Design review of a minibinder against acyl carrier protein

The target was an acyl carrier protein from Pseudomonadota, of the family that shuttles growing acyl chains between enzymes.

Target sequence: MMSIIEELQPIFRSVFEDTGLIVTREMSANDVENWDSLNHITLIVEIELHTGLTLTTEDLMNLANVGDFIDMLESKGFIPNGAG

The site spanned helices and adjoining loops, mixing hydrophobic side chains with polar groups and exposed backbone.

Starting binder, 94 residues: MSLEARLLALLSPELREAVERVHREHGERGFPAMFEGLEPGSVERIRRRYGSPDADLEEIARELEAREADPEEIAAEIFLILLEMARAYARRNR

Co-folded model of the target and the binder:
């Protein structure tokens, strides 16, 4: 079974240009050297393209780490492609 | 040069520095909280006004300079403008 994190990890690695990046629920911008505003925007758009979701600013507010982001995606109905 | 860098370069030095400072501080706080300065009505205004990939950056800069808002709100608006432009590009062509 593939988790949401495992499915999204290639996107994080691509956006932040770090092929060895290990995504965890506790991870935040403090853990990634080039997580600036532009790369944050790129990440959001790439995830929207991957999931087919449209994320509102309300969806994106008050997130503290990757785990909060994942929980929000699940609340919007995202289900990992490899889920079973 | 990124759209963010191009837009910031069009701002007065004082506003540019204030916005850059806010962006640095938000990045240092973990998951970027770039919408925390944004007033409730601003989302619809910005989406309506700037939801095109062809937006005029000089006009945007002039409008931001004319805002009576503190730097945190201006920084949040810039982030949202850039996000809406990025979405418009992605929807058009990917």
């Amino acid at each position: 079974m593939m988790s949401i994190i495992e499915e999204l990890q290639p996107i994080f690695r691509s956006v932040f240009e770090d092929t060895g990046l290990i995504v965890t629920r506790e991870m935040s911008a403090n853990d990634v050297e080039n997580w600036d505003s532009l790369n944050h925007i790129t990440l959001i758009v790439e995830i929207e393209l991957h999931t087919g979701l449209t994320l509102t600013t309300e969806d994106l507010m008050n997130l503290a780490n990757v785990g909060d982001f994942i929980d929000m995606l699940e609340s919007k109905g995202f289900i990992p492609n490899g889920a079973g | 040069m990124s759209l963010e860098a191009r837009l910031l370069a069009l701002l007065s030095p004082e506003l540019r520095e204030a916005v850059e400072r806010v962006h640095r501080e938000h990045g240092e706080r973990g998951f970027p909280a770039m919408f925390e300065g944004l007033e409730p009505g601003s989302v619809e205004r910005i989406r309506r006004r700037y939801g095109s990939p062809d937006a005029d950056l000089e006009e945007i800069a002039r409008e931001l300079e004319a805002r009576e808002a503190d730097p945190e709100e201006i920084a949040a608006e810039i982030f949202l403008i850039l996000l809406e432009m990025a979405r418009a590009y992605a929807r058009r062509n990917r």

Initially, a binder loop bearing F31 met target W35, H40 and F69, while the binder's fifth helix lay along target I41, I44, E48 and L49. All structures and binding outcomes here were computed predictions, not measurements. Each candidate introduced mutations into the working design, the best binder so far.

1. E to V at position 73 replaced a fifth-helix residue with no steady target contact. The mutation was predicted to boost binding and was kept. Valine made no steady contact either, but the pose shifted, and binder F31 traded target L63 and A64 for D36 and S37. The benefit was presumably indirect.

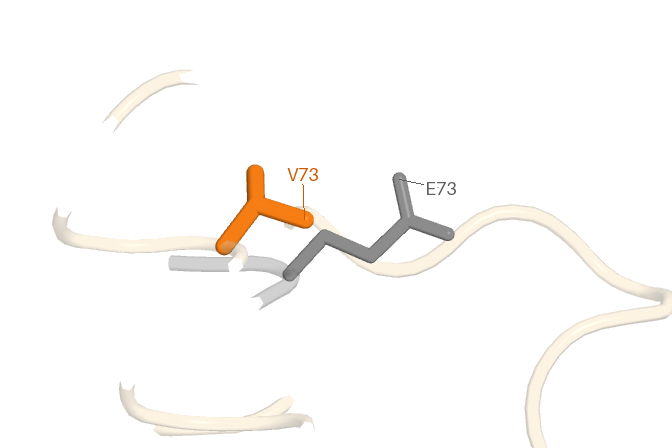
E to V at position 73, with the old side chain gray and the new orange; target residues, otherwise blue, were too distant to draw. Each close-up shows one of several predicted models, with close polar atoms joined by dashes; the text counts only contacts that most of the models share.

2. H to W at position 23 and G to L at position 27 altered the second helix, where histidine had touched target S37 and glycine had grazed A29 and W35. The modelled interaction got stronger, and both were carried forward. In a shifted pose, tryptophan still met target S37, and leucine rested against W35 and D36. Larger side chains probably covered more surface, though neither was tested alone.

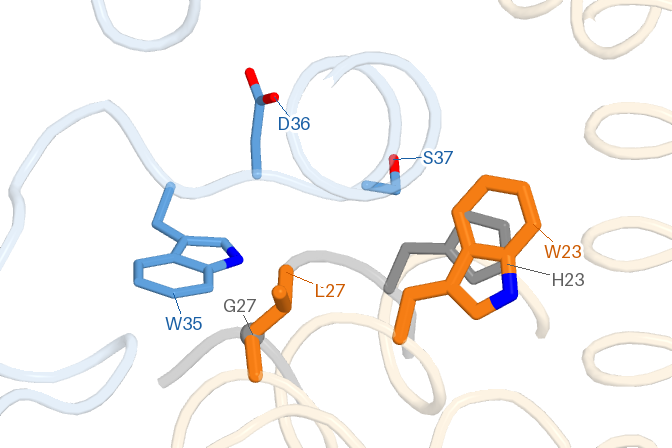
H to W at position 23 and G to L at 27, with target W35, D36 and S37.

3. This candidate combined G to A at position 51, L to Q at position 82 and R to F at position 87. The loop glycine had lacked steady contacts; in the fifth helix, leucine had touched target I41, and arginine had salt-bridged E48 and hydrogen-bonded to the L55 backbone. It was expected to be a stronger binder and became the working design. Alanine stayed unengaged, glutamine retained target I41, and phenylalanine lay against I44, V45 and E48. Binder A5 and L8 also reached target L38. Added nonpolar packing plausibly outweighed the lost polar bonds, but no single mutation could be credited.

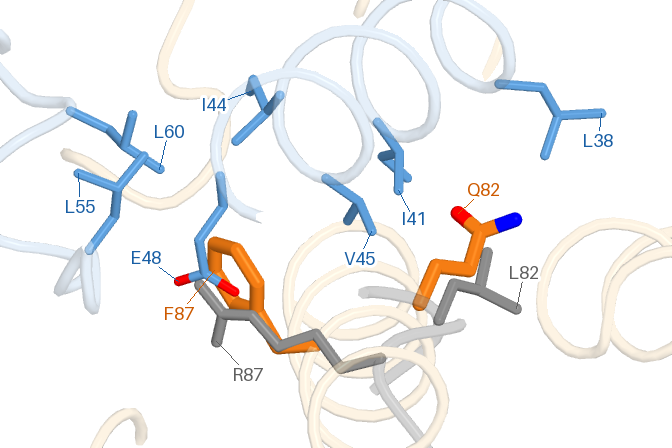
L to Q at position 82 and R to F at 87, with target I41, I44, V45 and E48.

4. R to F at position 29 replaced a second-helix arginine that had only brushed target L63 and A64. It was predicted to diminish binding greatly and was dropped. Phenylalanine found no steady partner, and binder G30 and P32 lost their backbone hydrogen bonds to target A29 and H40, suggesting a disturbed loop.

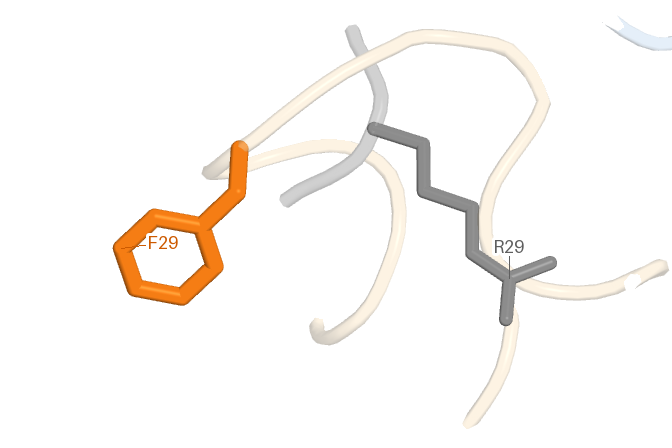
R to F at position 29, with no target residue near enough to draw.

5. E to L at position 4, E to A at position 36 and L to F at position 80 came together. Binder E4 had touched target L38 and I41, binder E36 had met target M61 and the N62 backbone, and binder L80 had grazed target T57. The set was predicted to be highly deleterious and was discarded. No reliable pose emerged, leaving the cause unresolved.

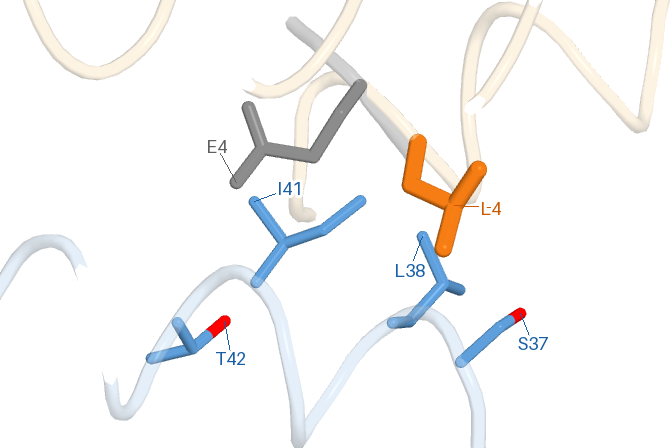
E to L at position 4, overlaid on the earlier pose, with target S37, L38, I41 and T42.

6. F to E at position 31 changed the loop residue nestled among target W35, H40, I44, L63, N65 and F69. The modelled interaction got weaker, so phenylalanine stayed. Glutamate held no steady contact, probably because burying a charge in this largely hydrophobic pocket was costly.

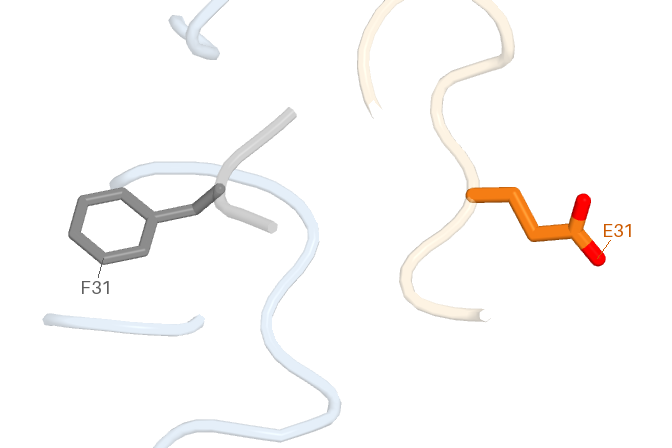
F to E at position 31, with the old binder overlaid on the new pose and no target residue nearby.

7. A to W at position 90 and R to H at position 94 altered the binder's C-terminal end. Alanine had touched target L49; arginine had salt-bridged E48 and hydrogen-bonded to T54 and the L53 backbone. The candidate was expected to be a far weaker binder and was set aside. Its pose was uncertain, so crowding by tryptophan and loss of arginine's charge remained conjectures.

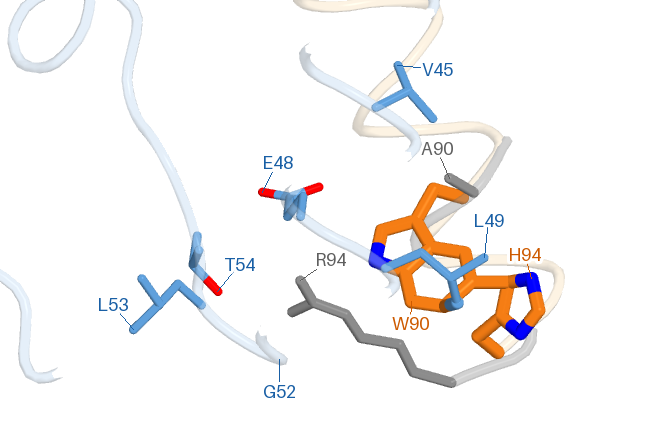
A to W at position 90 and R to H at 94, with target E48, L49, L53 and T54.

8. A to P at position 5 and L to A at position 8 replaced first-helix residues resting on target L38. The pair was predicted to diminish binding sharply and was not kept. Neither new residue held the target, and binder E4 lost its packing too. Proline may have distorted the helix, while alanine may have been too short.

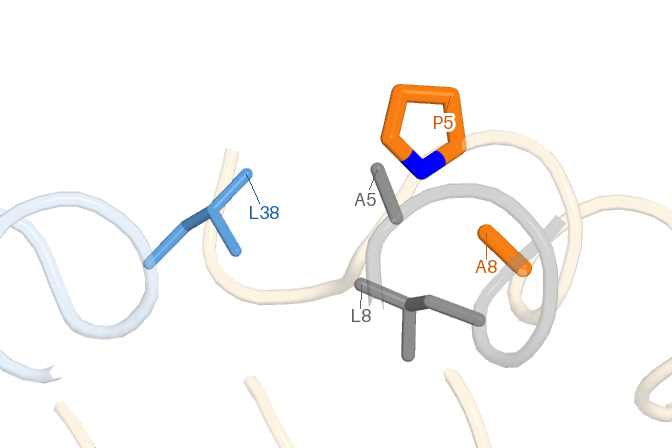
A to P at position 5 and L to A at 8, with target L38 and the old binder overlaid on the new pose.

9. F to L at position 31 exchanged the ring in the target's W35 and F69 pocket for a branched side chain. The mutation was predicted to be roughly neutral, and the working design stood. Leucine kept target W35, L63, N65 and F69, including the L63 backbone bond, while losing H40 and I44 and gaining S28. A fitting hydrophobic group apparently mattered more than aromaticity.

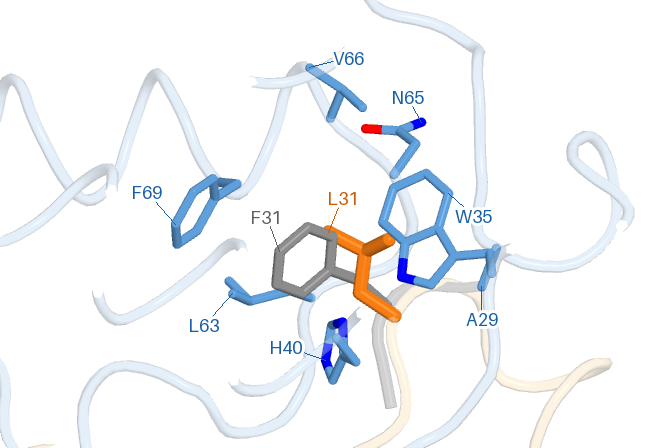
F to L at position 31, with target W35, H40, L63, N65 and F69.

10. A to S at position 5 accompanied A to E at position 33. The former alanine had rested on target L38, and the latter had skimmed L60 and M61. The modelled interaction got much weaker, and both were dropped. Serine only grazed target L38, as glutamate did N62. Polar groups probably suited these nonpolar surroundings poorly, though their effects were not separated.

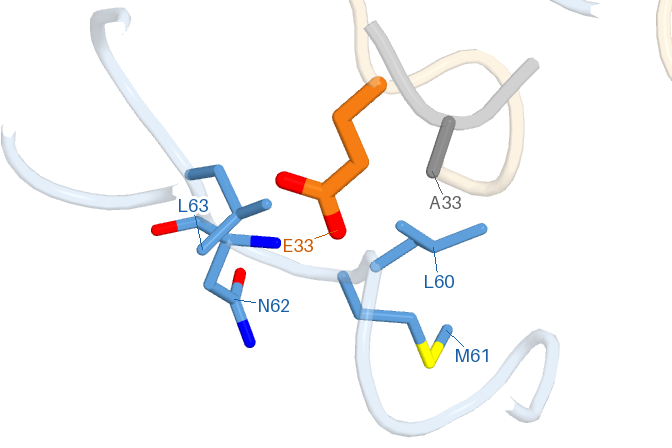
A to E at position 33, with target L60, M61, N62 and L63.

11. This candidate carried G to L at position 30, F to Y at position 79 and L to V at position 80. Glycine had shared a backbone hydrogen bond with target A29, phenylalanine had covered H40 and I41, and leucine had brushed T57. The combination was predicted to be strongly deleterious and was rejected. Yet the new leucine reached target W35, N65 and F69, tyrosine added a hydrogen bond to H40, and valine met T57. Binder P32 and E36 lost their hydrogen bonds to the target, so loop rearrangement may have outweighed those gains.

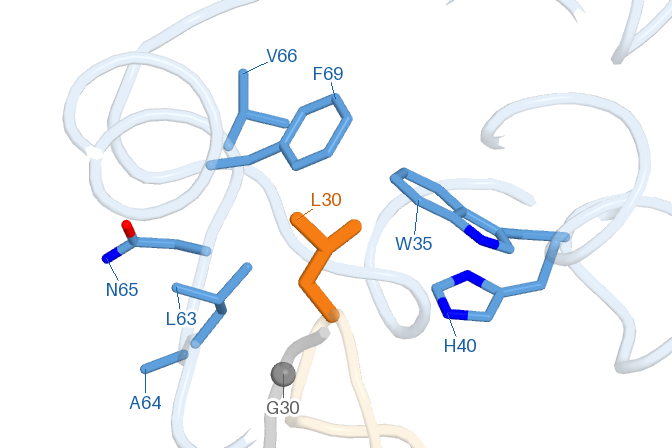
G to L at position 30, with target W35, H40, A64, N65 and F69.

12. E to D at position 4, F to M at position 31 and F to W at position 35 changed residues that had contacted, respectively, target L38 and I41, the W35 pocket, and T57 and M61. The result was expected to be a much weaker binder and was discarded. Aspartate and methionine made only glancing contacts; tryptophan held target M61 and bonded to its backbone but lost T57. Similar chemistry apparently did not preserve fit, although no mutation was isolated.

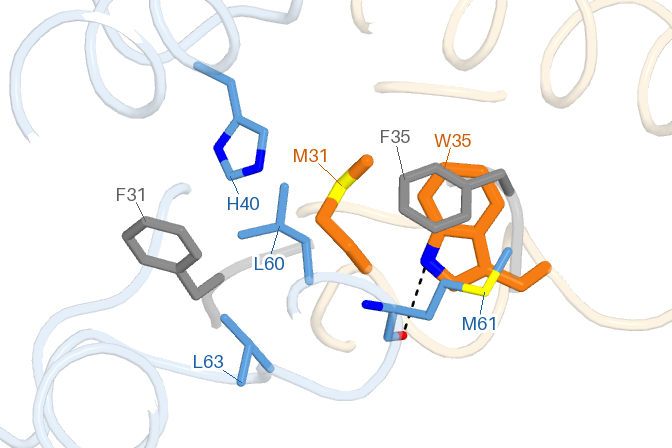
F to M at position 31 and F to W at 35, with target H40, L60, M61 and L63 and the old binder overlaid on the new pose.

13. A to P at position 33 altered a loop residue in faint contact with target L60 and M61. It was predicted to diminish binding severely, so alanine stayed. Proline had no steady partner, binder F31 gained target A64 and V66, and binder G30 lost its bond to target A29. Proline's constrained backbone probably reshaped the loop.

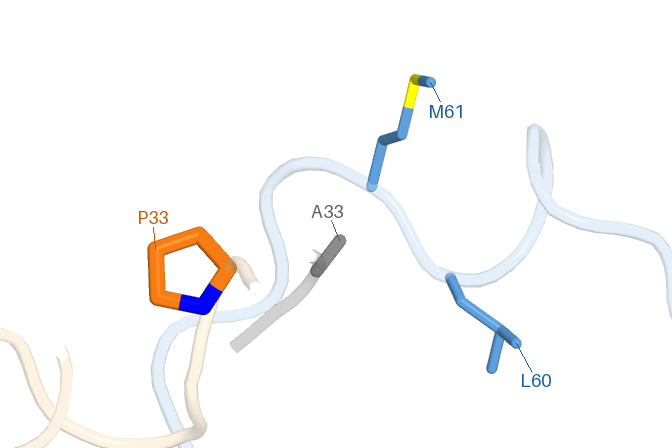
A to P at position 33, with target L60 and M61.

14. L to R at position 8 came with R to K at position 29. Leucine had leaned on target L38, and the original arginine had skimmed L63 and A64. The modelled interaction got weaker, and neither was retained. The new arginine kept target L38 and hydrogen-bonded to S37, while lysine made no steady contact. Binder W23 and G30 lost hydrogen bonds to the target backbone, perhaps offsetting the gain.

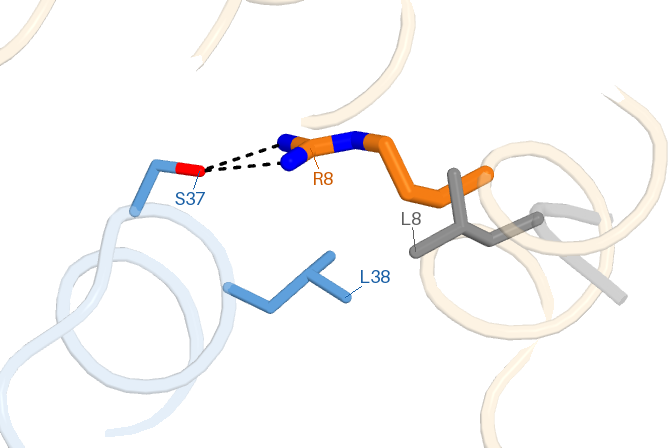
L to R at position 8, with target S37 and L38.

15. E to F at position 36 replaced the loop glutamate that had touched target M61 and hydrogen-bonded to the N62 backbone. The mutation was predicted to be highly deleterious and was dropped. Phenylalanine made no lasting contact, plausibly because its ring could not supply that polar anchor.

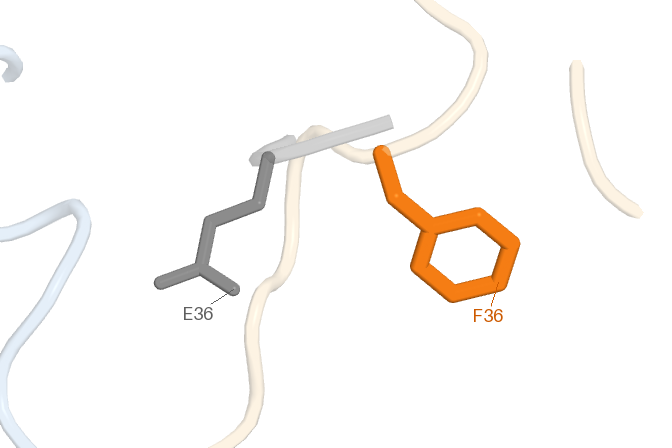
E to F at position 36, with the old binder overlaid on the new pose and no target residue in range.

16. L to Q at position 8 was paired with R to Y at position 91. Leucine had touched target L38; arginine had salt-bridged E48 and bonded to the L55 backbone. The candidate was expected to be a far weaker binder and was not adopted. The pose shifted, with glutamine still on target L38 and tyrosine disengaged. Losing the charge pair was a plausible cause, though not tested alone.

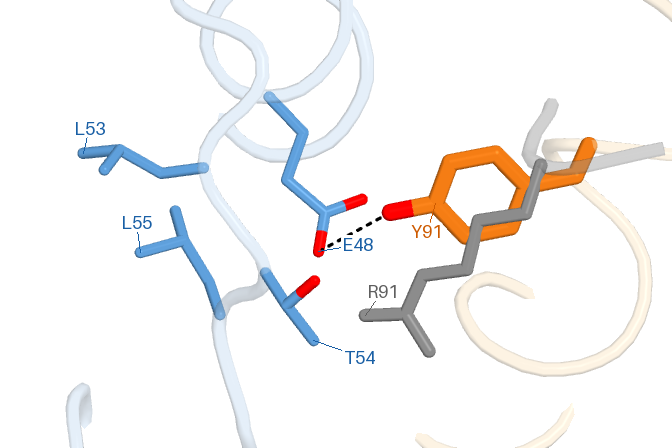
R to Y at position 91, with target E48, L53, T54 and L55.

The best design was candidate 3, carrying V73, W23, L27, A51, Q82 and F87. It was expected to be a far stronger binder than the start, with a confidently predicted interface.

Final sequence: MSLEARLLALLSPELREAVERVWREHLERGFPAMFEGLEPGSVERIRRRYASPDADLEEIARELEAREADPEVIAAEIFLIQLEMAFAYARRNR

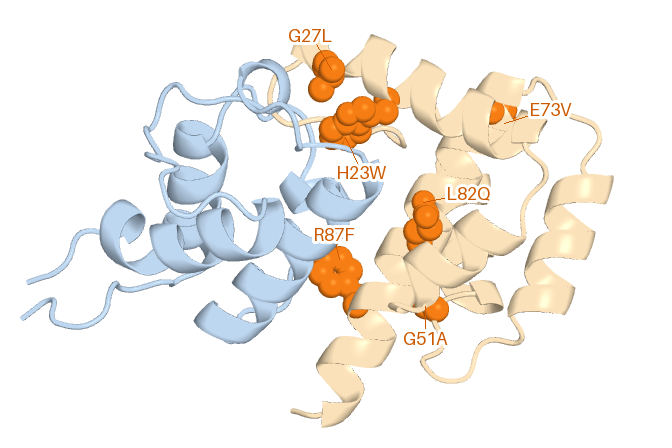
The final complex, with the target pale blue, the binder pale orange and mutated side chains as orange spheres.

The predictions favored hydrophobic packing edged by polar anchors. Binder position 31 suited phenylalanine or leucine in the target's W35 and F69 pocket. Bulky binder W23 and L27 near target A29 and W35, and binder F87 on target I44 and V45, belonged to favored combinations. Binder A5 and L8 covered target L38, binder F35 met target M61, and binder F79 met target H40 and I41. The preferred anchors were binder E36 at the target N62 backbone and binder R91 and R94 at target E48, although the arginines were only mutated alongside other positions.

The predictions disfavored glutamate at binder position 31, proline at 33 and phenylalanine at 29 or 36, as well as combinations that replaced binder G30 or changed positions 4, 5 or 8. Overall, they favored preserving the binder loop's hydrogen bonds to the target over adding contacts at their expense.